The target is a DUF4352 domain-containing protein from Austwickia.

Target sequence: MPVTEKSSADDAVYSDKVTIAIEKMTRSKASGQGPGVMSGAPLLSVQVVVRNSSSKPLDLSAVVVSLRYGSPERIAPGSYDAASVDFSGKLQPGAHATATYTFVVPADAGDKVRVVVDIDGSHQPAVFRGMRRS

Starting minibinder sequence: SLKEAYRDFRQAELNLIAAVQDQNEELRENFFEFVREFAEKLKDNPDIHKLLLELLEKQGEDPEVLVEVALKVIEEFRKEIEKEQ

The two are predicted to dock like this:
Amino acid sequence: MPVTEKSSADDAVYSDKVTIAIEKMTRSKASGQGPGVMSGAPLLSVQVVVRNSSSKPLDLSAVVVSLRYGSPERIAPGSYDAASVDFSGKLQPGAHATATYTFVVPADAGDKVRVVVDIDGSHQPAVFRGMRRS
Amino acid sequence: SLKEAYRDFRQAELNLIAAVQDQNEELRENFFEFVREFAEKLKDNPDIHKLLLELLEKQGEDPEVLVEVALKVIEEFRKEIEKEQ
Repeated sequence: MPVTEKSSADDAVYSDKVTIAIEKMTRSKASGQGPGVMSGAPLLSVQVVVRNSSSKPLDLSAVVVSLRYGSPERIAPGSYDAASVDFSGKLQPGAHATATYTFVVPADAGDKVRVVVDIDGSHQPAVFRGMRRS
Repeated sequence: SLKEAYRDFRQAELNLIAAVQDQNEELRENFFEFVREFAEKLKDNPDIHKLLLELLEKQGEDPEVLVEVALKVIEEFRKEIEKEQ
């Protein structure tokens, strides 16, 4: 898959000046509220920022964010936490948008995580390797 | 729209990978049920449609082969999306 791979501390920058950044990653435990998430499950929340420095509105209605962990790599299931905030709508030139995506990730995965952000199919998926250290 | 179809297929591909990880035959079958319906919706996109039919033809193949063809579908979607902009 032809993707641009970055450290989670670095921005992915496209030729049209759209940028993606991982703002922070936070560990927590599932409360057991919502369908399909067991109480106490180890969670990793990923805050993603998209900045539109292009000259056109950027459609965020079809963004796919996924997370892989471990070696060999496994896909993390998404959390059903109602606090998650997906990207939506159109992002006007000069604006930015922030979303939070939460995943079930075993604590023993350590730093072996890769977040993949696919904005709209016209931007190559961006891959962010590792934990964002504070 | 083409972008929404792309998102739907990307989600299905993630589900296929999860099905392979967990050796979950029910989820694997769900993927192919999705692909059969999806191919009908994409008849007007012959390059994508052809690759979707290839997925169905290779339903019995190793997971590695299926993921490879799914990636080809994704790349073809990306080409078509670029053409519409």

All structures and binding effects here are computational predictions, and none has been measured.

## Position 22

What does proline in place of Asp22, in the binder's first helix, do to the starting design? The mutation is predicted to be deleterious. Asp22 forms a salt bridge with the target's Arg74, whereas the variant cannot be placed reliably on the target. Proline lacks both the charge and the backbone NH a helix needs, and either could matter. The starting design remains the baseline.

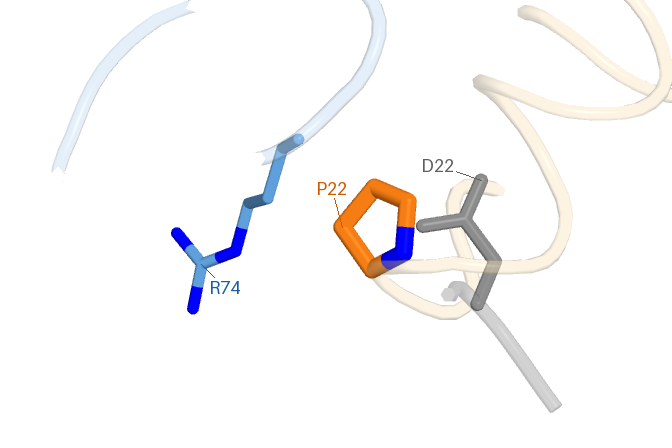
Proline in place of Asp22 near the target's Arg74, with the old side chain gray, the new one orange and target residues blue. Only one of the repeated predictions is pictured each time, with dashes for its possible hydrogen bonds; only those that persist from model to model count as bonds in the text.

## Position 17

How does valine in place of Ile17, also in helix 1, compare? Its predicted effect is neutral. Both side chains rest against the target's Ile75, so this hydrophobic contact seems to tolerate one carbon fewer. The baseline keeps isoleucine.

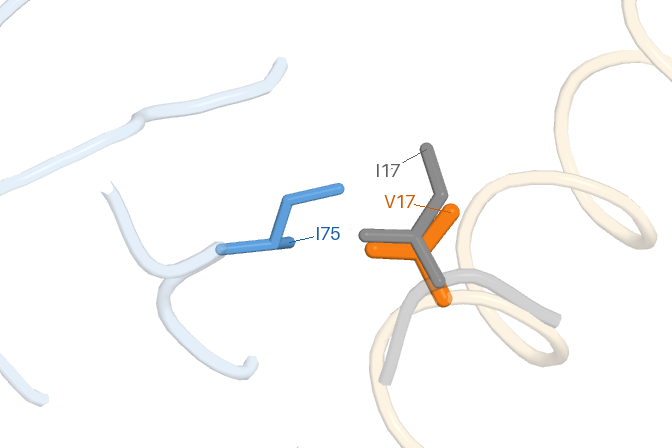
Valine in place of Ile17, with the target's Ile75.

## Positions 7 and 75

What follows from leucine in place of Arg7 and aspartate in place of the binder's Glu75? The variant scores below the baseline and is dropped. Arg7 lies against the target's Ala62 and Val64, while Glu75, in helix 4, has no lasting contact. With both changed, the binding position becomes uncertain. Arg7 is the likelier cause, though the mutations are not separated.

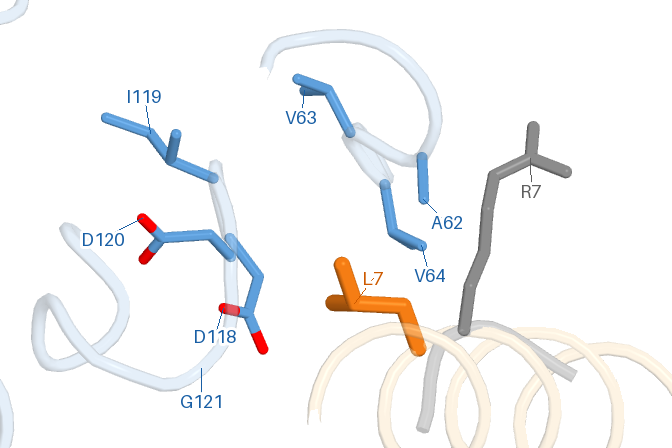
Leucine in place of Arg7, with target residues including Ala62, Val64 and Asp118.

## Position 21

What happens with asparagine in place of Gln21 in helix 1? Binding is predicted to weaken, so glutamine stays. Gln21 leans on the target's Arg74 and hydrogen-bonds to the backbone of its Ile75, but the variant finds no dependable placement. Asparagine offers the same amide on a shorter side chain, which suggests that reach matters.

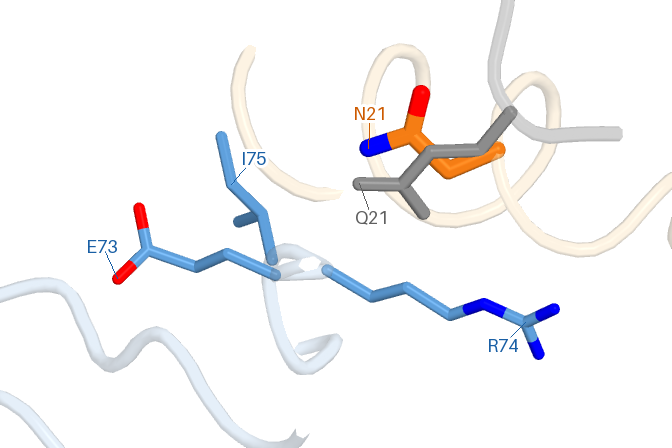
Asparagine in place of Gln21, with the target's Glu73, Arg74 and Ile75.

## Positions 81 and 85

What is the effect of leucine in place of Ile81, in helix 4, and asparagine in place of the terminal Gln85? The pair is predicted to be beneficial and becomes the baseline. Ile81 touches the target's Gly121 and Ser122, and Gln85 hydrogen-bonds to Ser122, yet neither replacement keeps a regular contact.

Instead, the binder repositions. Its Lys3 trades a salt bridge with the target's Asp120 for one with Asp59, and its Tyr6 loses a hydrogen bond to Asp118. Its Arg7 gains a hydrogen bond to the target's Phe87 backbone, and its Arg10 settles against Val64. Releasing the tail may let helix 1 sit better, though neither mutation can be credited alone.

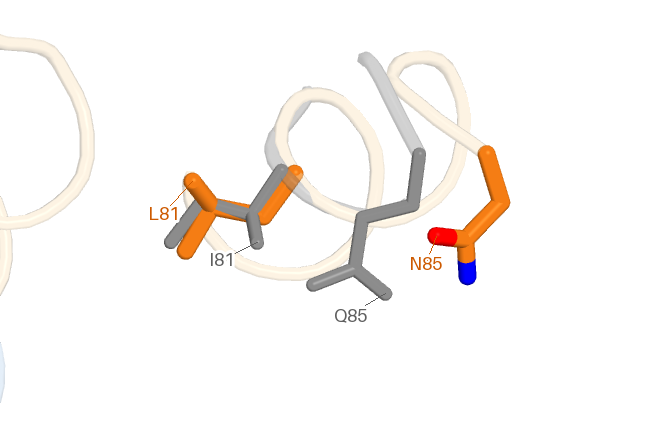
Leucine in place of Ile81 and asparagine in place of Gln85, with the old binder overlaid on the new pose and no target residue close enough to draw.

## Positions 4 and 14

How does helix 1 respond to methionine in place of Glu4 and proline in place of Leu14? Together they are predicted to weaken binding, and both are discarded. Methionine gives up only a faint contact with the target's Ser61 and Ser88. Leu14 rests on the target's Ile75, which proline merely grazes, and the binder's Ala18 loses Ile75 too. A proline distorting the helix plausibly accounts for this.

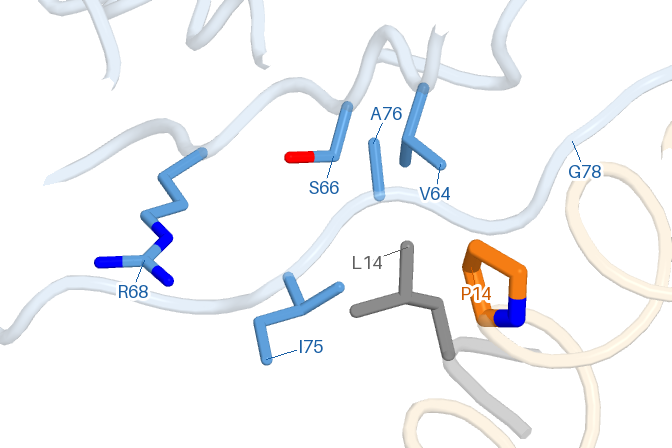
Proline in place of Leu14, with target residues including Val64, Ser66 and Ile75.

## Positions 26 and 27

What about aspartate in place of Glu26 and proline in place of Leu27, both in helix 2? This variant scores below the baseline, which stands. Glu26 only brushes the target's Met38, while Leu27 sits against its Pro77, and both contacts disappear. The binder moves, restoring its Tyr6 hydrogen bond to the target's Asp118 but losing the Arg7 and Arg10 contacts with Phe87 and Val64. Losing the leucine seems the larger disturbance.

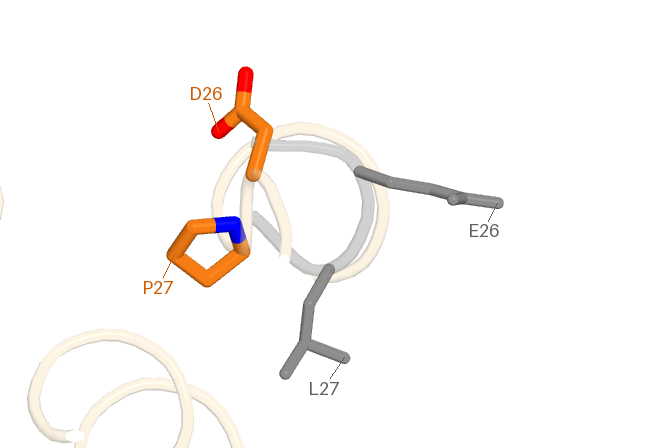
Proline in place of Leu27 and aspartate in place of Glu26, with the old binder overlaid on the new pose and no target residue close enough to draw.

## Position 11

How does leucine in place of Gln11, midway along helix 1, fare? It is predicted to be deleterious and is not kept. Glutamine hydrogen-bonds to the target's Tyr80, whereas leucine meets its Val64. The binder slides, and its Arg7, Arg10 and Leu14 lose contacts with Phe87, Val64 and Ile75, respectively. A purely hydrophobic side chain here may draw the helix into a less favorable position.

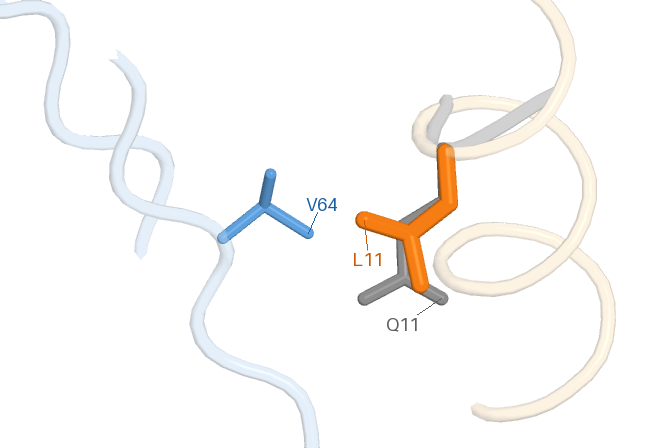
Leucine in place of Gln11 near the target's Val64, with the old binder overlaid on the new pose.

## Positions 56 and 68

What comes of isoleucine in place of Leu56, in helix 3, and lysine in place of Glu68, in helix 4? The variant scores above the baseline and replaces it. Neither position holds a contact with the target before or after, so the contacts do not explain the gain.

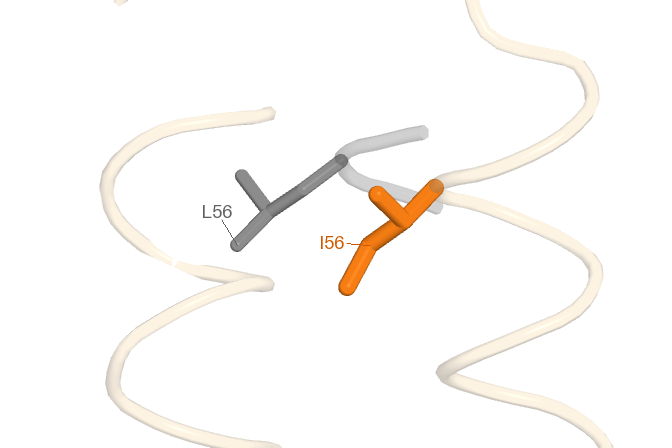
Isoleucine in place of Leu56, with no target residue close enough to draw.

## Positions 10 and 27

What results from lysine in place of Arg10 and isoleucine in place of Leu27? The pair is predicted to be strongly deleterious, and the baseline holds. Arg10 lies on the target's Val64 and forms a salt bridge with its Asp118, while Leu27 meets its Pro77. The variant has no trustworthy docking position. Lysine keeps the charge without arginine's broad guanidinium group, and isoleucine branches closer to the backbone, so shape could matter at either site.

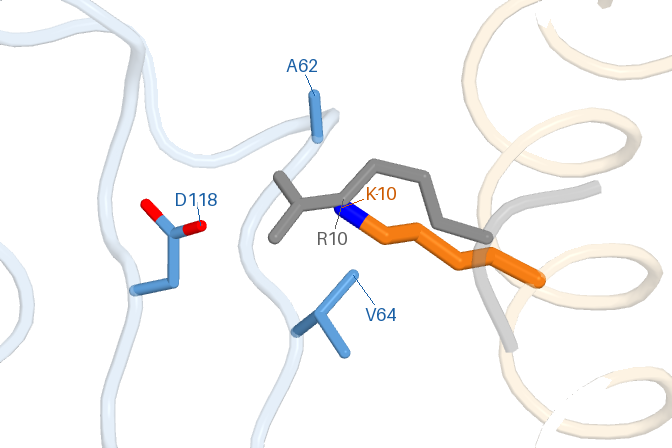
Lysine in place of Arg10, with the target's Ala62, Val64 and Asp118.

## Positions 10 and 18

How do proline in place of Arg10 and lysine in place of Ala18 affect the design? They score far below the baseline and are set aside. Arg10 engages the target's Val64 and Asp118, and Ala18 tucks against its Ile75 and Pro77, but the variant's placement is unresolved. Proline removes the charge and may bend helix 1, while a long, charged lysine probably crowds alanine's hydrophobic niche.

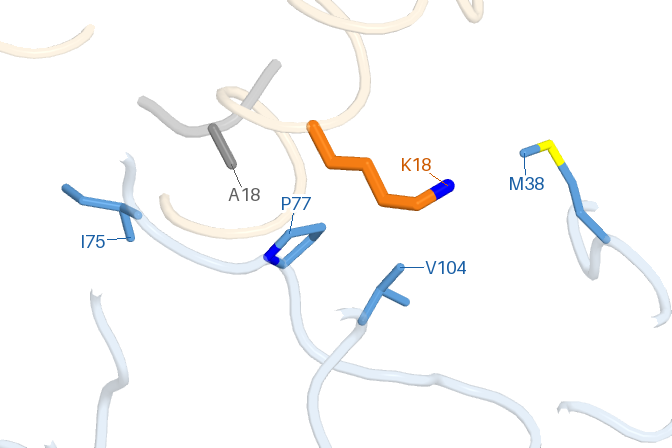
Lysine in place of Ala18, with the target's Met38, Ile75, Pro77 and Val104.

## Positions 3 and 10

What do serine in place of Lys3 and leucine in place of Arg10 do? They are predicted to weaken binding, so neither is retained. Serine loses the salt bridge to the target's Asp59 and only skims Ser61 and Ala62. Leucine preserves the contact with the target's Val64 but cannot pair with Asp118. Hydrophobic contact alone apparently does not make up for the missing charge pairs.

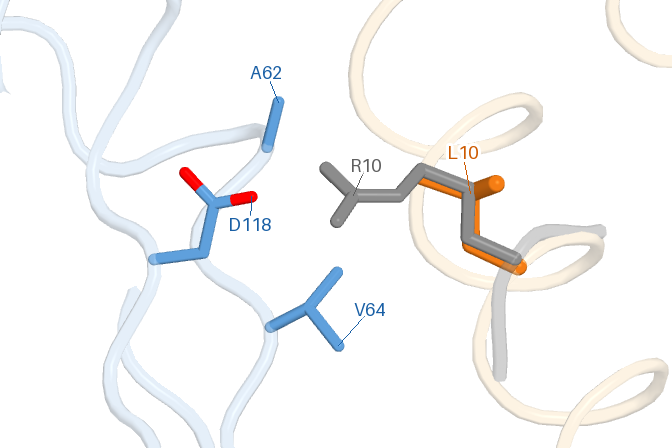
Leucine in place of Arg10, with the target's Ala62, Val64 and Asp118.

## Position 21 again

How does glutamate in place of Gln21 perform? It scores below the baseline, and glutamine stays. The hydrogen bonds to the target's Arg74 and Ile75 backbone persist, but the close packing against both is lost. Since glutamate matches glutamine's length and asparagine its amide, the position appears to prefer length and a neutral amide together.

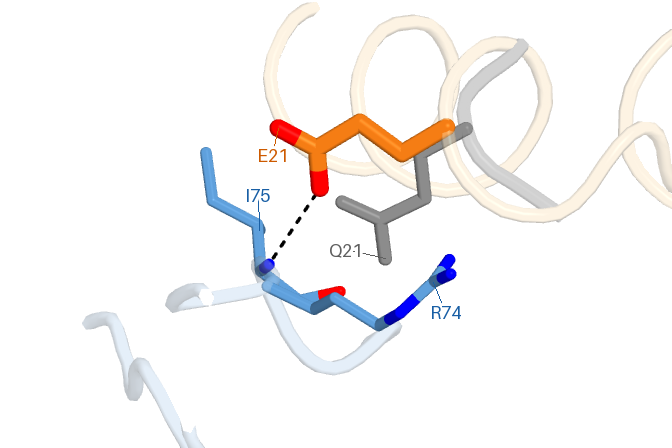
Glutamate in place of Gln21, with the target's Arg74 and Ile75.

## Positions 3 and 22

What happens with leucine in place of Lys3 and asparagine in place of Asp22? Predicted binding weakens greatly, and the variant is rejected. Leucine touches the target's Asp59, Ala62 and Asp120 but forms no salt bridge, and asparagine reduces the salt bridge with Arg74 to a hydrogen bond. The binder shifts, and its Tyr6 and Arg78 gain bonds to the target's Asp118, while its Arg7 and Asn15 lose those to the Phe87 and Gly78 backbones. The two charge pairs may pin opposite ends of helix 1.

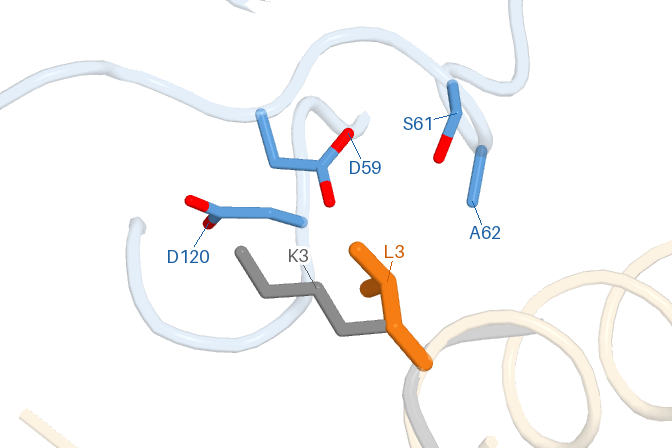
Leucine in place of Lys3 near the target's Asp59, Ala62 and Asp120, with the old binder overlaid on the new pose.

## Positions 6 and 7

What follows from proline in place of Tyr6 and serine in place of Arg7? The variant scores far below the baseline and is dropped. Tyr6 hardly meets the target's Ala62, but Arg7 lies along Ala62 and Val63 and hydrogen-bonds to the Phe87 backbone. With both replaced, no clear binding arrangement emerges. Serine is probably too short to substitute, and proline may unsettle the helix.

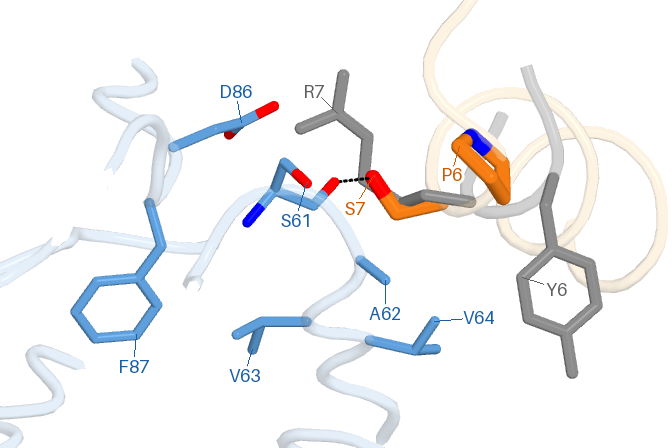
Serine in place of Arg7 and proline in place of Tyr6, with target residues including Ala62, Val63 and Phe87.

## Positions 3 and 27

What is the effect of aspartate in place of Lys3 and histidine in place of Leu27? A strongly deleterious effect is predicted, leaving the baseline unchanged. Lys3 pairs with the target's Asp59 and Leu27 rests on its Pro77, whereas the variant cannot be positioned with confidence. Aspartate would face a like charge, and histidine brings a polar ring to a hydrophobic contact, so either may contribute.

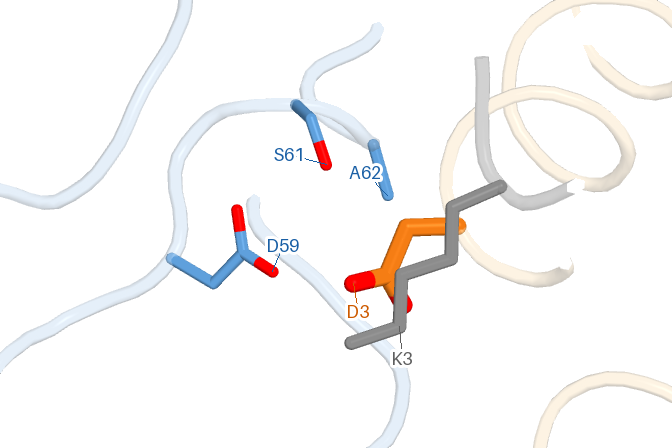
Aspartate in place of Lys3, with the target's Asp59, Ser61 and Ala62.

## Position 11 again

How does arginine in place of Gln11 fare? It is predicted to strengthen binding greatly and joins the baseline. In the preceding baseline, glutamine only brushes the target's Val63, Val64 and Asp86. Arginine lies against the target's Tyr80 and forms a salt bridge with its Asp86, and the binder's Arg7 now pairs with Asp86 too. Unlike leucine, arginine combines reach with positive charge, which likely suits this aromatic and acidic pair.

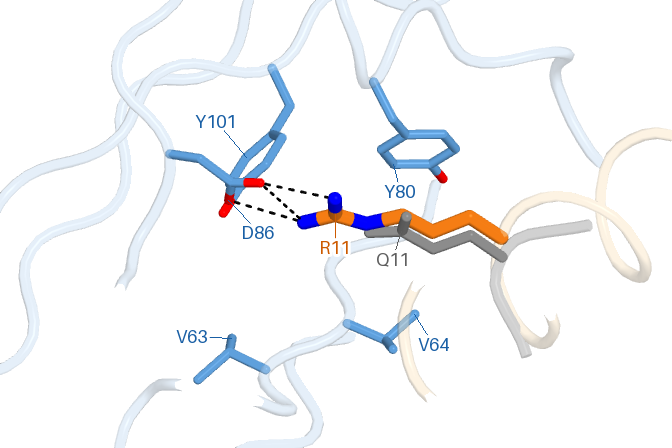
Arginine in place of Gln11, with target residues including Val64, Tyr80 and Asp86.

## Position 26

What does lysine in place of Glu26, in helix 2, change? The mutation is predicted to be neutral, and glutamate is kept. Neither side chain engages the target consistently, which probably explains why reversing the charge matters so little.

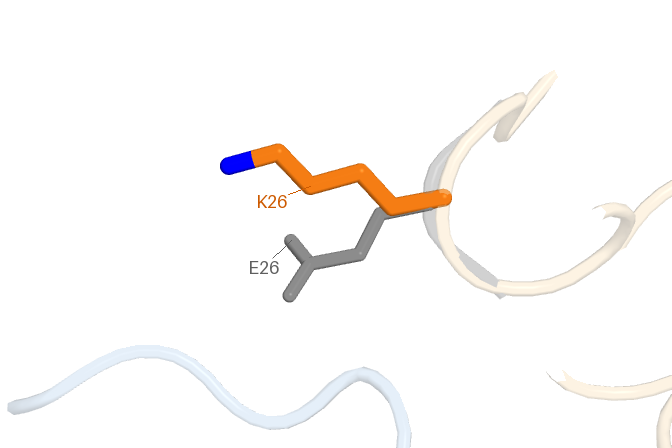
Lysine in place of Glu26, with no target residue close enough to draw.

## The resulting design

The best design scores far above the start and has a confidently predicted interface. It carries arginine in place of Gln11, isoleucine in place of Leu56, lysine in place of Glu68, leucine in place of Ile81 and asparagine in place of Gln85.

Final sequence: SLKEAYRDFRRAELNLIAAVQDQNEELRENFFEFVREFAEKLKDNPDIHKLLLELIEKQGEDPEVLVKVALKVIEEFRKELEKEN

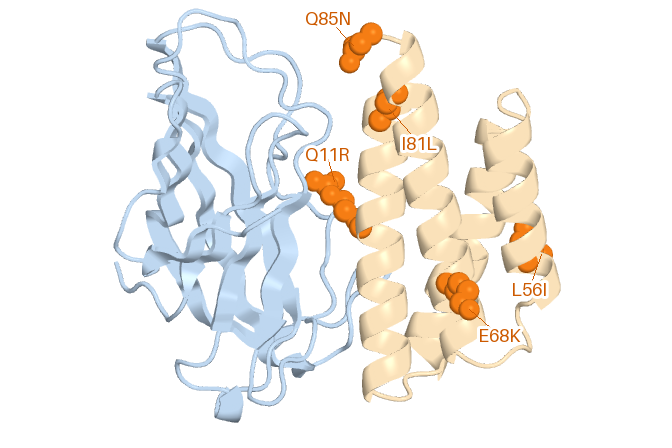
The whole final complex, with the target pale blue, the binder pale orange and the side chains that differ from the start as orange spheres.

## What the target wants

The predictions favor an interface carried by helix 1, beginning with positive side chains. The binder's Lys3 pairs with the target's Asp59, Arg10 with Asp118, and Arg7 and Arg11 with Asp86. Arginines 7, 10 and 11 also lie against the target's Ala62, Val64 and Tyr80, respectively. Position 11 has the clearest support, since positions 3, 7 and 10 change only alongside other mutations.

Farther along, the target's Ile75 and Pro77 favor hydrophobic partners: leucine at binder positions 14 and 27, isoleucine or valine at 17, and a small alanine at 18. Polar residues complete the interface, with the binder's Asn15 and Gln21 bonding to the target's Gly78 and Ile75 backbones, and its Asp22 pairing with Arg74.

The predictions disfavor prolines in the contacting helices, loss or reversal of the paired charges, leucine at 11, and asparagine or glutamate at 21. Even conservative replacements can carry a predicted cost, whereas the tail's contacts with the target appear dispensable.